# Editing a minibinder against FlgB

The target was FlgB, a rod protein of the bacterial flagellar basal body, from a Poribacteria bacterium. The site was a largely helical surface of hydrophobic side chains interspersed with charged ones.

Target sequence: MPGLFDSVSKMLEVAIRGTVLRHNIIANNISNADTPGYQAMDISFEGLLRRVLSGEVDPERVDMTPKLDYSPLRLAGLDDEKDNGVELILEPGEEVKLDANTVDIDREMTKLAENLIMHNAFVRLLNAKYRILKTAINGRA

Starting 90-residue minibinder: DELPEEFRELLLEIVREDPDISPDEAVAAAAFYFFLREGGKSFEELFREWRRRFGPRSPEEEKEAMREFFREQGFSEEEIDEIISSFDNL

Structure prediction before any mutation:
Amino acid sequence: MPGLFDSVSKMLEVAIRGTVLRHNIIANNISNADTPGYQAMDISFEGLLRRVLSGEVDPERVDMTPKLDYSPLRLAGLDDEKDNGVELILEPGEEVKLDANTVDIDREMTKLAENLIMHNAFVRLLNAKYRILKTAINGRA
Amino acid sequence: DELPEEFRELLLEIVREDPDISPDEAVAAAAFYFFLREGGKSFEELFREWRRRFGPRSPEEEKEAMREFFREQGFSEEEIDEIISSFDNL
Repeated sequence: MPGLFDSVSKMLEVAIRGTVLRHNIIANNISNADTPGYQAMDISFEGLLRRVLSGEVDPERVDMTPKLDYSPLRLAGLDDEKDNGVELILEPGEEVKLDANTVDIDREMTKLAENLIMHNAFVRLLNAKYRILKTAINGRA
Repeated sequence: DELPEEFRELLLEIVREDPDISPDEAVAAAAFYFFLREGGKSFEELFREWRRRFGPRSPEEEKEAMREFFREQGFSEEEIDEIISSFDNL
């Protein structure tokens, strides 16, 4: 029923969308493990979820286009603003690859497996019985 | 680090409501529920810490390592059996 558990269900939908996007990014990293100059990427969406939870961002207006967080003002903590998007992360390479590729295959495979578990957990929560969701919302007090 | 009592209660509730859920999925779900209550730890950090403790192992070694972890967190043996029972179904 729309409206009764709407905010928690929308949070889970955002989280599921985040895991789907992250899966694609990790899969692209793996596909480019031998591509010269390729930089492995990742995303973080937990900060976005905190802003949705606090009411700063409308879950219907979430922007899943990843953005680099390299602004000097944000790095200095001076621009804390209404960011409805997902943060793109450029991952540092392990040590030296002659082709400047930063992909660590073992690390990417681990992240892929962990992201799948998280995705499945969110799907199970979205399908979960209403009692668990009610407790999470009401137990706040 | 000690798990809050509410996290323990949420984990048990999840396992009882979804008996086919894996322990990994149940922990991720509980971490997310705990995150929703504000003031909880990052669900990503909680899950990553969990996964780091139980990396690639045989199923029996993983099961025993999980039992040791839950004992450290104060779960009773009966509660641990409920959480771990999903390994017996797979």

All structures and binding outcomes here were computed, and none was measured. Each candidate was built on and compared with the reference, the best design up to that point. Edits always refer to the binder.

## 1. Asp24Ala/Phe32Asn

Asp24Ala/Phe32Asn was expected to be a much weaker binder than the starting design. In the binder's second helix, Asp24 had touched target Ile117, and Phe32 had rested against Leu12, Phe122 and Leu125. The candidate could not be placed reliably, perhaps because small, polar asparagine suited that hydrophobic patch poorly.

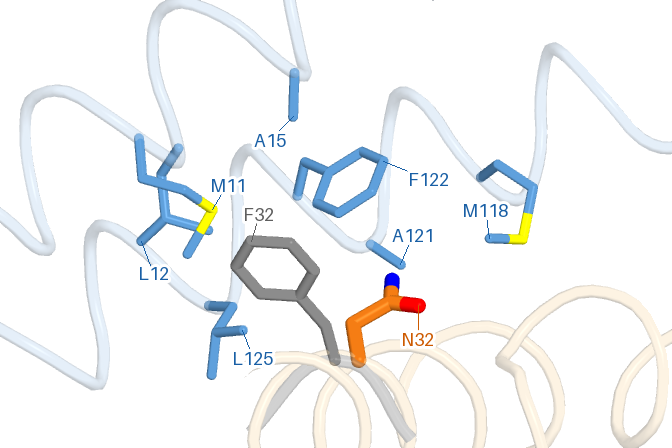
Phe32Asn near target Leu12, Phe122 and Leu125, with the old side chain gray, the new one orange and target residues blue. Throughout, dashed lines are the polar contacts of just the one model drawn; the text counts only contacts that most of the models share.

## 2. Glu25Gln/Ala29Tyr

With Glu25Gln/Ala29Tyr, a much weaker binder was expected. Also in helix 2, Glu25 had formed a salt bridge with target Arg124, and Ala29 had touched Leu125. No dependable binding arrangement emerged. Losing the charge or crowding the interface with a rigid ring could each have been responsible.

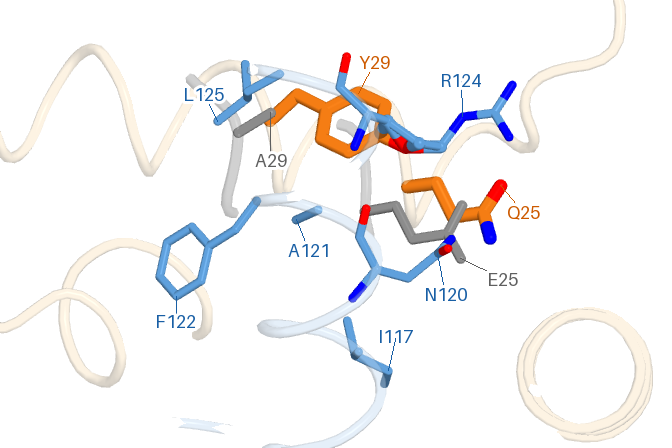
Glu25Gln and Ala29Tyr beside target Asn120, Arg124 and Leu125.

## 3. Glu17Asp/Phe32Ala

Glu17Asp/Phe32Ala gave what was expected to be a far weaker binder, with no trustworthy placement. Glu17, in helix 1, had paired with target Arg131 and touched Ile132. Aspartate kept the charge with less reach, while alanine removed the ring at position 32, plausibly the greater loss.

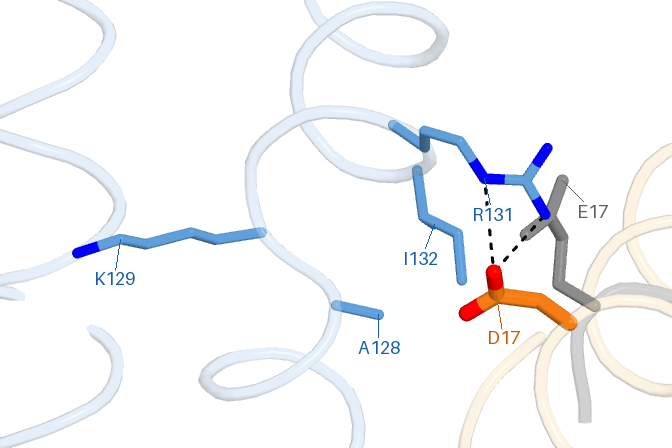
Glu17Asp near target Arg131 and Ile132.

## 4. Glu17Asn/Pro56Gly

Glu17Asn/Pro56Gly was expected to be a stronger binder and became the reference. Asn17 gave up the contacts with target Arg131 and Ile132, and loop position 56 made no lasting contact before or after. The binder shifted, bringing its Leu3, Glu6 and Phe7 against target Val8, while its Phe32 and Tyr33 left Leu125. This repositioning may have helped, but neither edit could be credited alone.

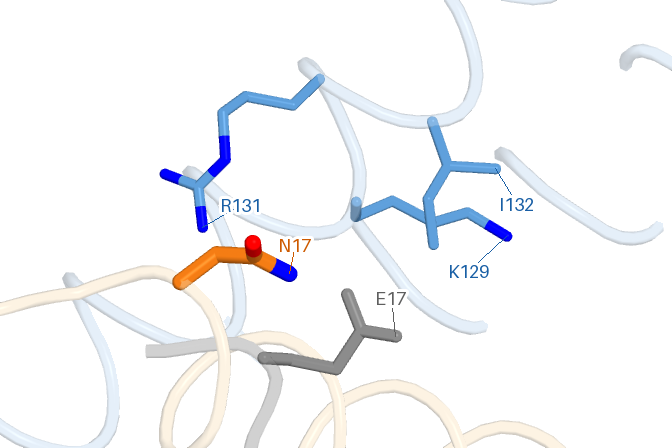
Glu17Asn near target Lys129, Arg131 and Ile132.

## 5. Glu13Met/Ile21Asp

A much weaker binder was expected from Glu13Met/Ile21Asp. Glu13, in helix 1, had touched target Ala128 and formed a salt bridge with Arg131, which neutral methionine could not do. Loop residue Ile21 had lain against Arg124, and aspartate offered less nonpolar surface. The candidate's placement was too uncertain to read new contacts.

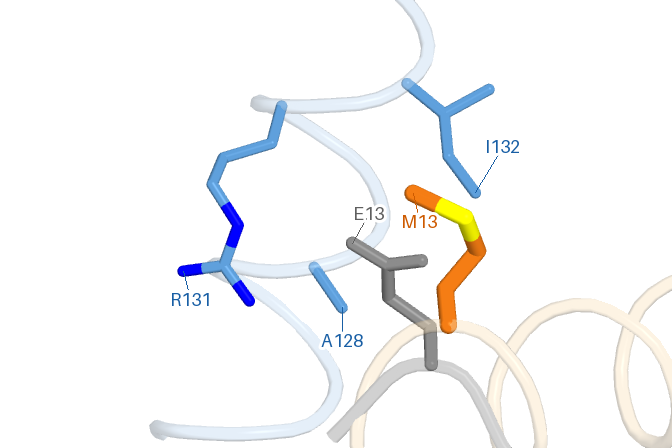
Glu13Met beside target Ala128, Arg131 and Ile132.

## 6. Phe43Arg/Phe47Leu

For Phe43Arg/Phe47Leu, the expectation was a far weaker binder. In helix 3, Phe43 had nestled among target Phe45, Glu46, Leu49, Met118 and Phe122, while Phe47 had covered Glu114, Ile117 and Met118. Arg43 reached only Glu46, and Leu47 held no persistent contact, suggesting that the helix had lost its hydrophobic footing.

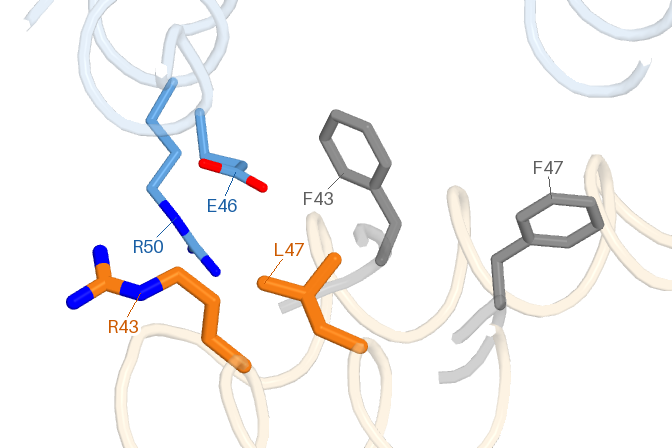
Phe43Arg and Phe47Leu near target Glu46 and Arg50, with the old binder laid onto the new pose.

## 7. Glu6Lys/Phe43Val

Glu6Lys/Phe43Val was expected to be a much weaker binder. Val43 kept only target Met118 from the ring's contacts. Lys6 reversed a charge in helix 1, leaving target Val8 and just grazing Gly139. The binder moved and its Phe7 lost target Val8 and Leu12, so the cost may have been spread over both helices.

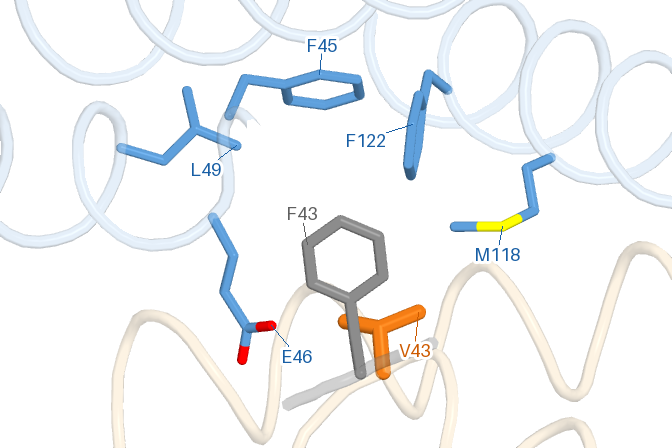
Phe43Val among target Phe45, Glu46, Leu49, Met118 and Phe122.

## 8. Phe7Arg/Phe32Trp

The Phe7Arg/Phe32Trp candidate was expected to be a far weaker binder. Phe7 had covered target Val8, Met11 and Leu12, a nonpolar surface ill suited to a charge, and Arg7 did not engage it. Trp32 exchanged target Phe122 for Val8, Met11 and Leu125, possibly displacing helix 1, whose Leu3 and Glu6 also left Val8.

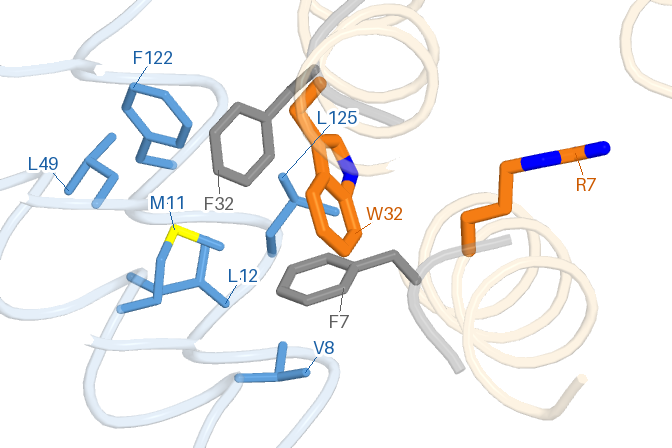
Phe7Arg and Phe32Trp near target Val8, Met11, Leu12, Phe122 and Leu125.

## 9. Glu2Ile/Ile21Tyr

Glu2Ile/Ile21Tyr yielded an expected weaker binder. Position 2 stayed off the target, and Tyr21 lay against target Arg124 as isoleucine had. Other contacts were both gained and lost, and they did not clearly explain the decline.

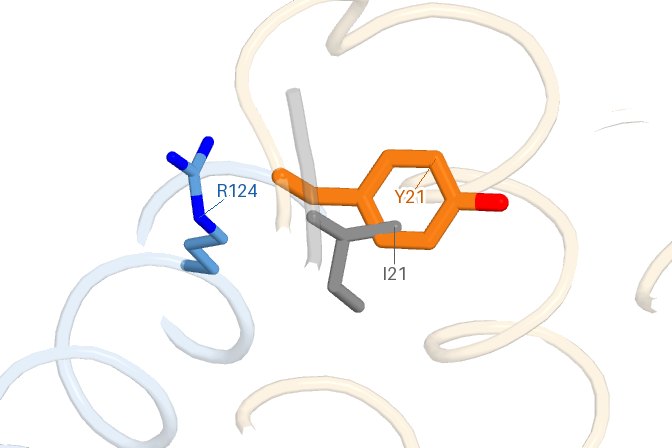
Ile21Tyr beside target Arg124.

## 10. Glu25Tyr/Phe43His

With Glu25Tyr/Phe43His came the expectation of a much weaker binder. Tyr25 touched target Ile117, Asn120 and Arg124 and hydrogen-bonded to Asn120, but the salt bridge to Arg124 was gone. The more polar His43 retained only Met118. The added packing apparently did not offset these losses.

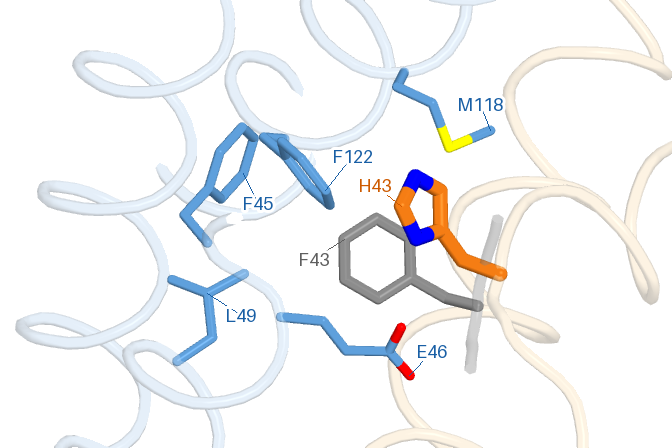
Phe43His among target Phe45, Glu46, Leu49, Met118 and Phe122.

## 11. Glu2Phe/Glu6Trp

Glu2Phe/Glu6Trp was expected to be a weaker binder. Neither new ring in helix 1 settled on the target, and Glu6's contact with target Val8 disappeared. Binder Phe7 traded target Val8 and Leu12 for Leu125. Hydrophobic bulk seemed of little use without a surface to meet.

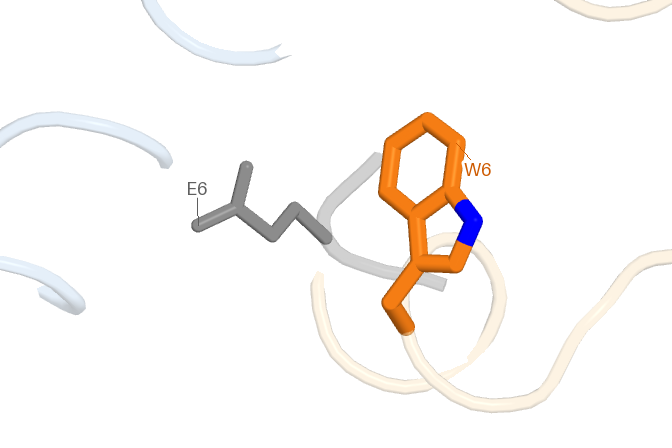
Glu6Trp, with the old binder laid onto the new pose and no target residue close enough to draw.

## 12. Pro4Ala/Phe35Trp

Pro4Ala/Phe35Trp produced an expected stronger binder, which replaced the reference and carried Glu17Asn/Pro56Gly forward. In helix 2, Trp35 kept Phe35's contacts with target Leu49 and Arg50 and exchanged Glu46 for Met11, plausibly a better partner for a large ring. Position 4 remained off the target, but helix 1 left Val8, and its Glu9, Leu10 and Ile14 met target Ile132, Leu125 and Ala128, respectively. Either edit could have contributed.

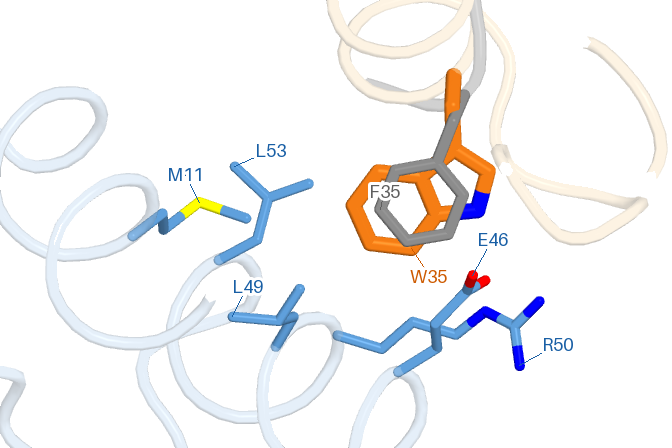
Phe35Trp among target Met11, Glu46, Leu49, Arg50 and Leu53.

## 13. Ile21Tyr/Ala29Met

Ile21Tyr/Ala29Met was expected to bind about as well as the reference and was not kept. Tyr21 again lay on target Arg124, while Met29 added Ala121 and Arg124 to alanine's contact with Leu125. Position 29 apparently had room for a flexible side chain, though the pair brought no net gain.

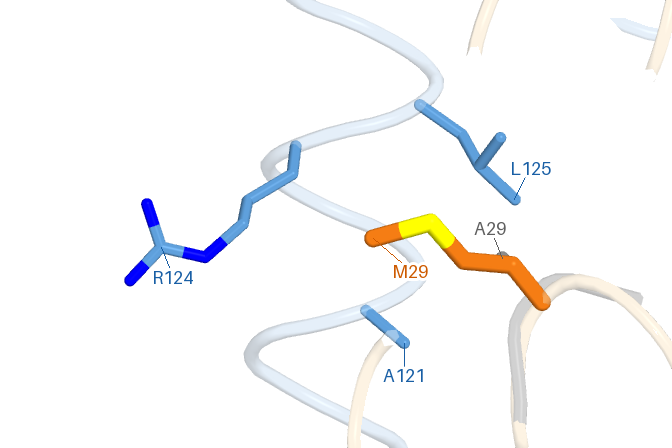
Ala29Met beside target Ala121, Arg124 and Leu125.

## 14. Leu36Asp/Phe43Asp

Leu36Asp/Phe43Asp was expected to be a far weaker binder, and no convincing complex formed. Leu36, in helix 2, had touched target Val8 and Met11, and Phe43 had lain against Leu49, Met118 and Phe122. Charges were probably costly to bury there, and Asp43 may also have repelled target Glu46.

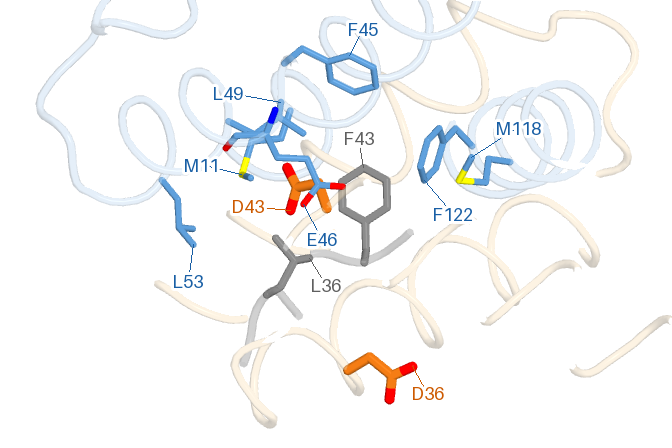
Leu36Asp and Phe43Asp near target Met11, Glu46, Leu49 and Phe122, with the variant laid onto the earlier design's pose.

## 15. Phe43Pro/Ala65Leu

For Phe43Pro/Ala65Leu, expected binding was roughly unchanged, and the reference stayed. Pro43 only brushed target Met118, binder Arg51 lost its salt bridge to target Glu114, and position 65, in helix 4, remained off the interface. The contacts did not explain this tolerance, but it suggested that Phe43 was not indispensable and that its loss alone might not account for the earlier declines.

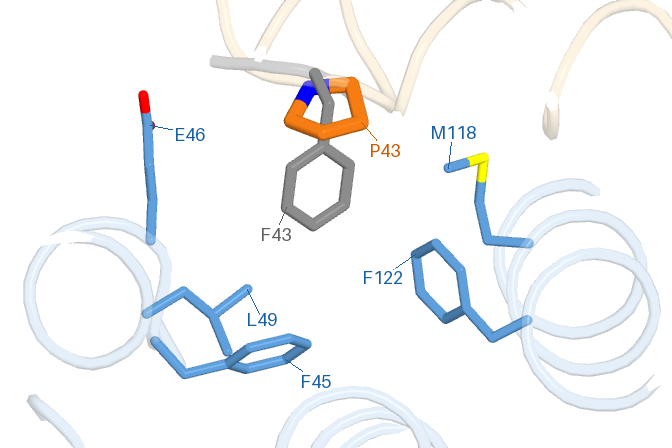
Phe43Pro among target Phe45, Glu46, Leu49, Met118 and Phe122.

## 16. Glu13Phe/Asp20Glu

From Glu13Phe/Asp20Glu, a weaker binder was expected. Phe13 preserved the packing on target Ala128, Arg131 and Ile132, but not the salt bridge to Arg131. In the loop, Glu20 replaced Asp20's salt bridge to target Arg124 with a backbone hydrogen bond. Binder Asp18 switched from Arg131 to Arg124, and leaving Arg131 without these acidic partners may have caused the decline.

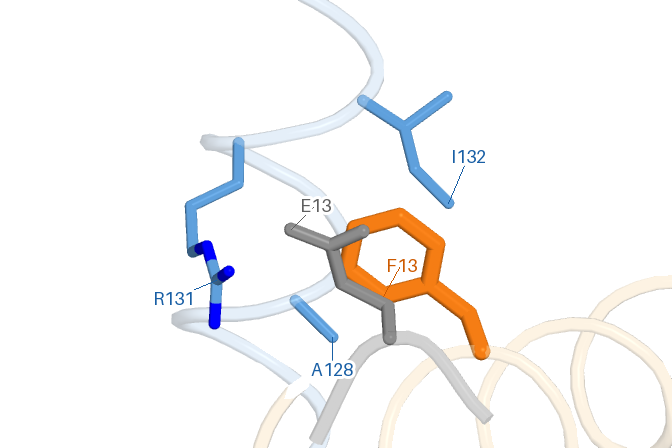
Glu13Phe beside target Ala128, Arg131 and Ile132.

## What the target wants

Candidate 12, carrying Pro4Ala/Glu17Asn/Phe35Trp/Pro56Gly, was the best design. It had a confidently modelled interface and was expected to be a much stronger binder than the start.

Its sequence: DELAEEFRELLLEIVRNDPDISPDEAVAAAAFYFWLREGGKSFEELFREWRRRFGGRSPEEEKEAMREFFREQGFSEEEIDEIISSFDNL

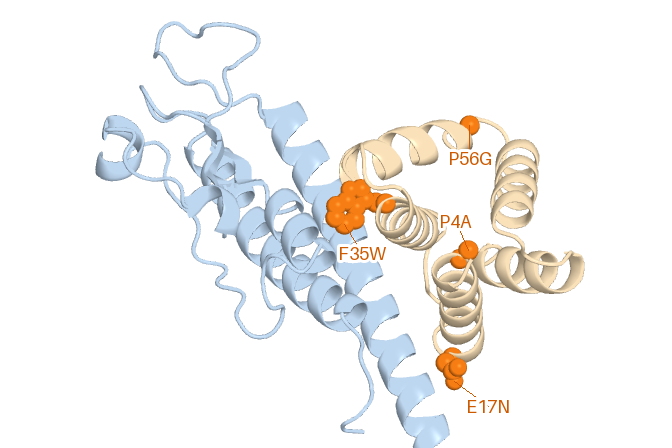
The whole final complex, with the target pale blue, the binder pale orange and side chains that differ from the start as orange spheres.

Because edits came in pairs, individual preferences remained inferences. The predictions favored a hydrophobic center: binder Phe32 on target Leu12 and Phe122, Trp35 on Met11, Leu49 and Arg50, and Leu36 on Val8 and Met11. Binder Leu10 and Ile14 covered target Leu125 and Ala128, while Phe43 and Phe47 flanked Met118.

Around that center, the predictions favored acids facing the target's arginines, with Glu13 and Asp18 at Arg131, and Asp20 and Glu25 at Arg124. Binder Arg48 and Arg51 complemented target Glu114. Position 17 needed no charge, and Tyr21, Met29 and Pro43 were tolerated in particular pairs without net benefit.

The predictions argued against replacing Phe32, removing the acids at positions 13 and 25, adding rings that met no target surface, and putting charged or polar side chains against the target's hydrophobic patches.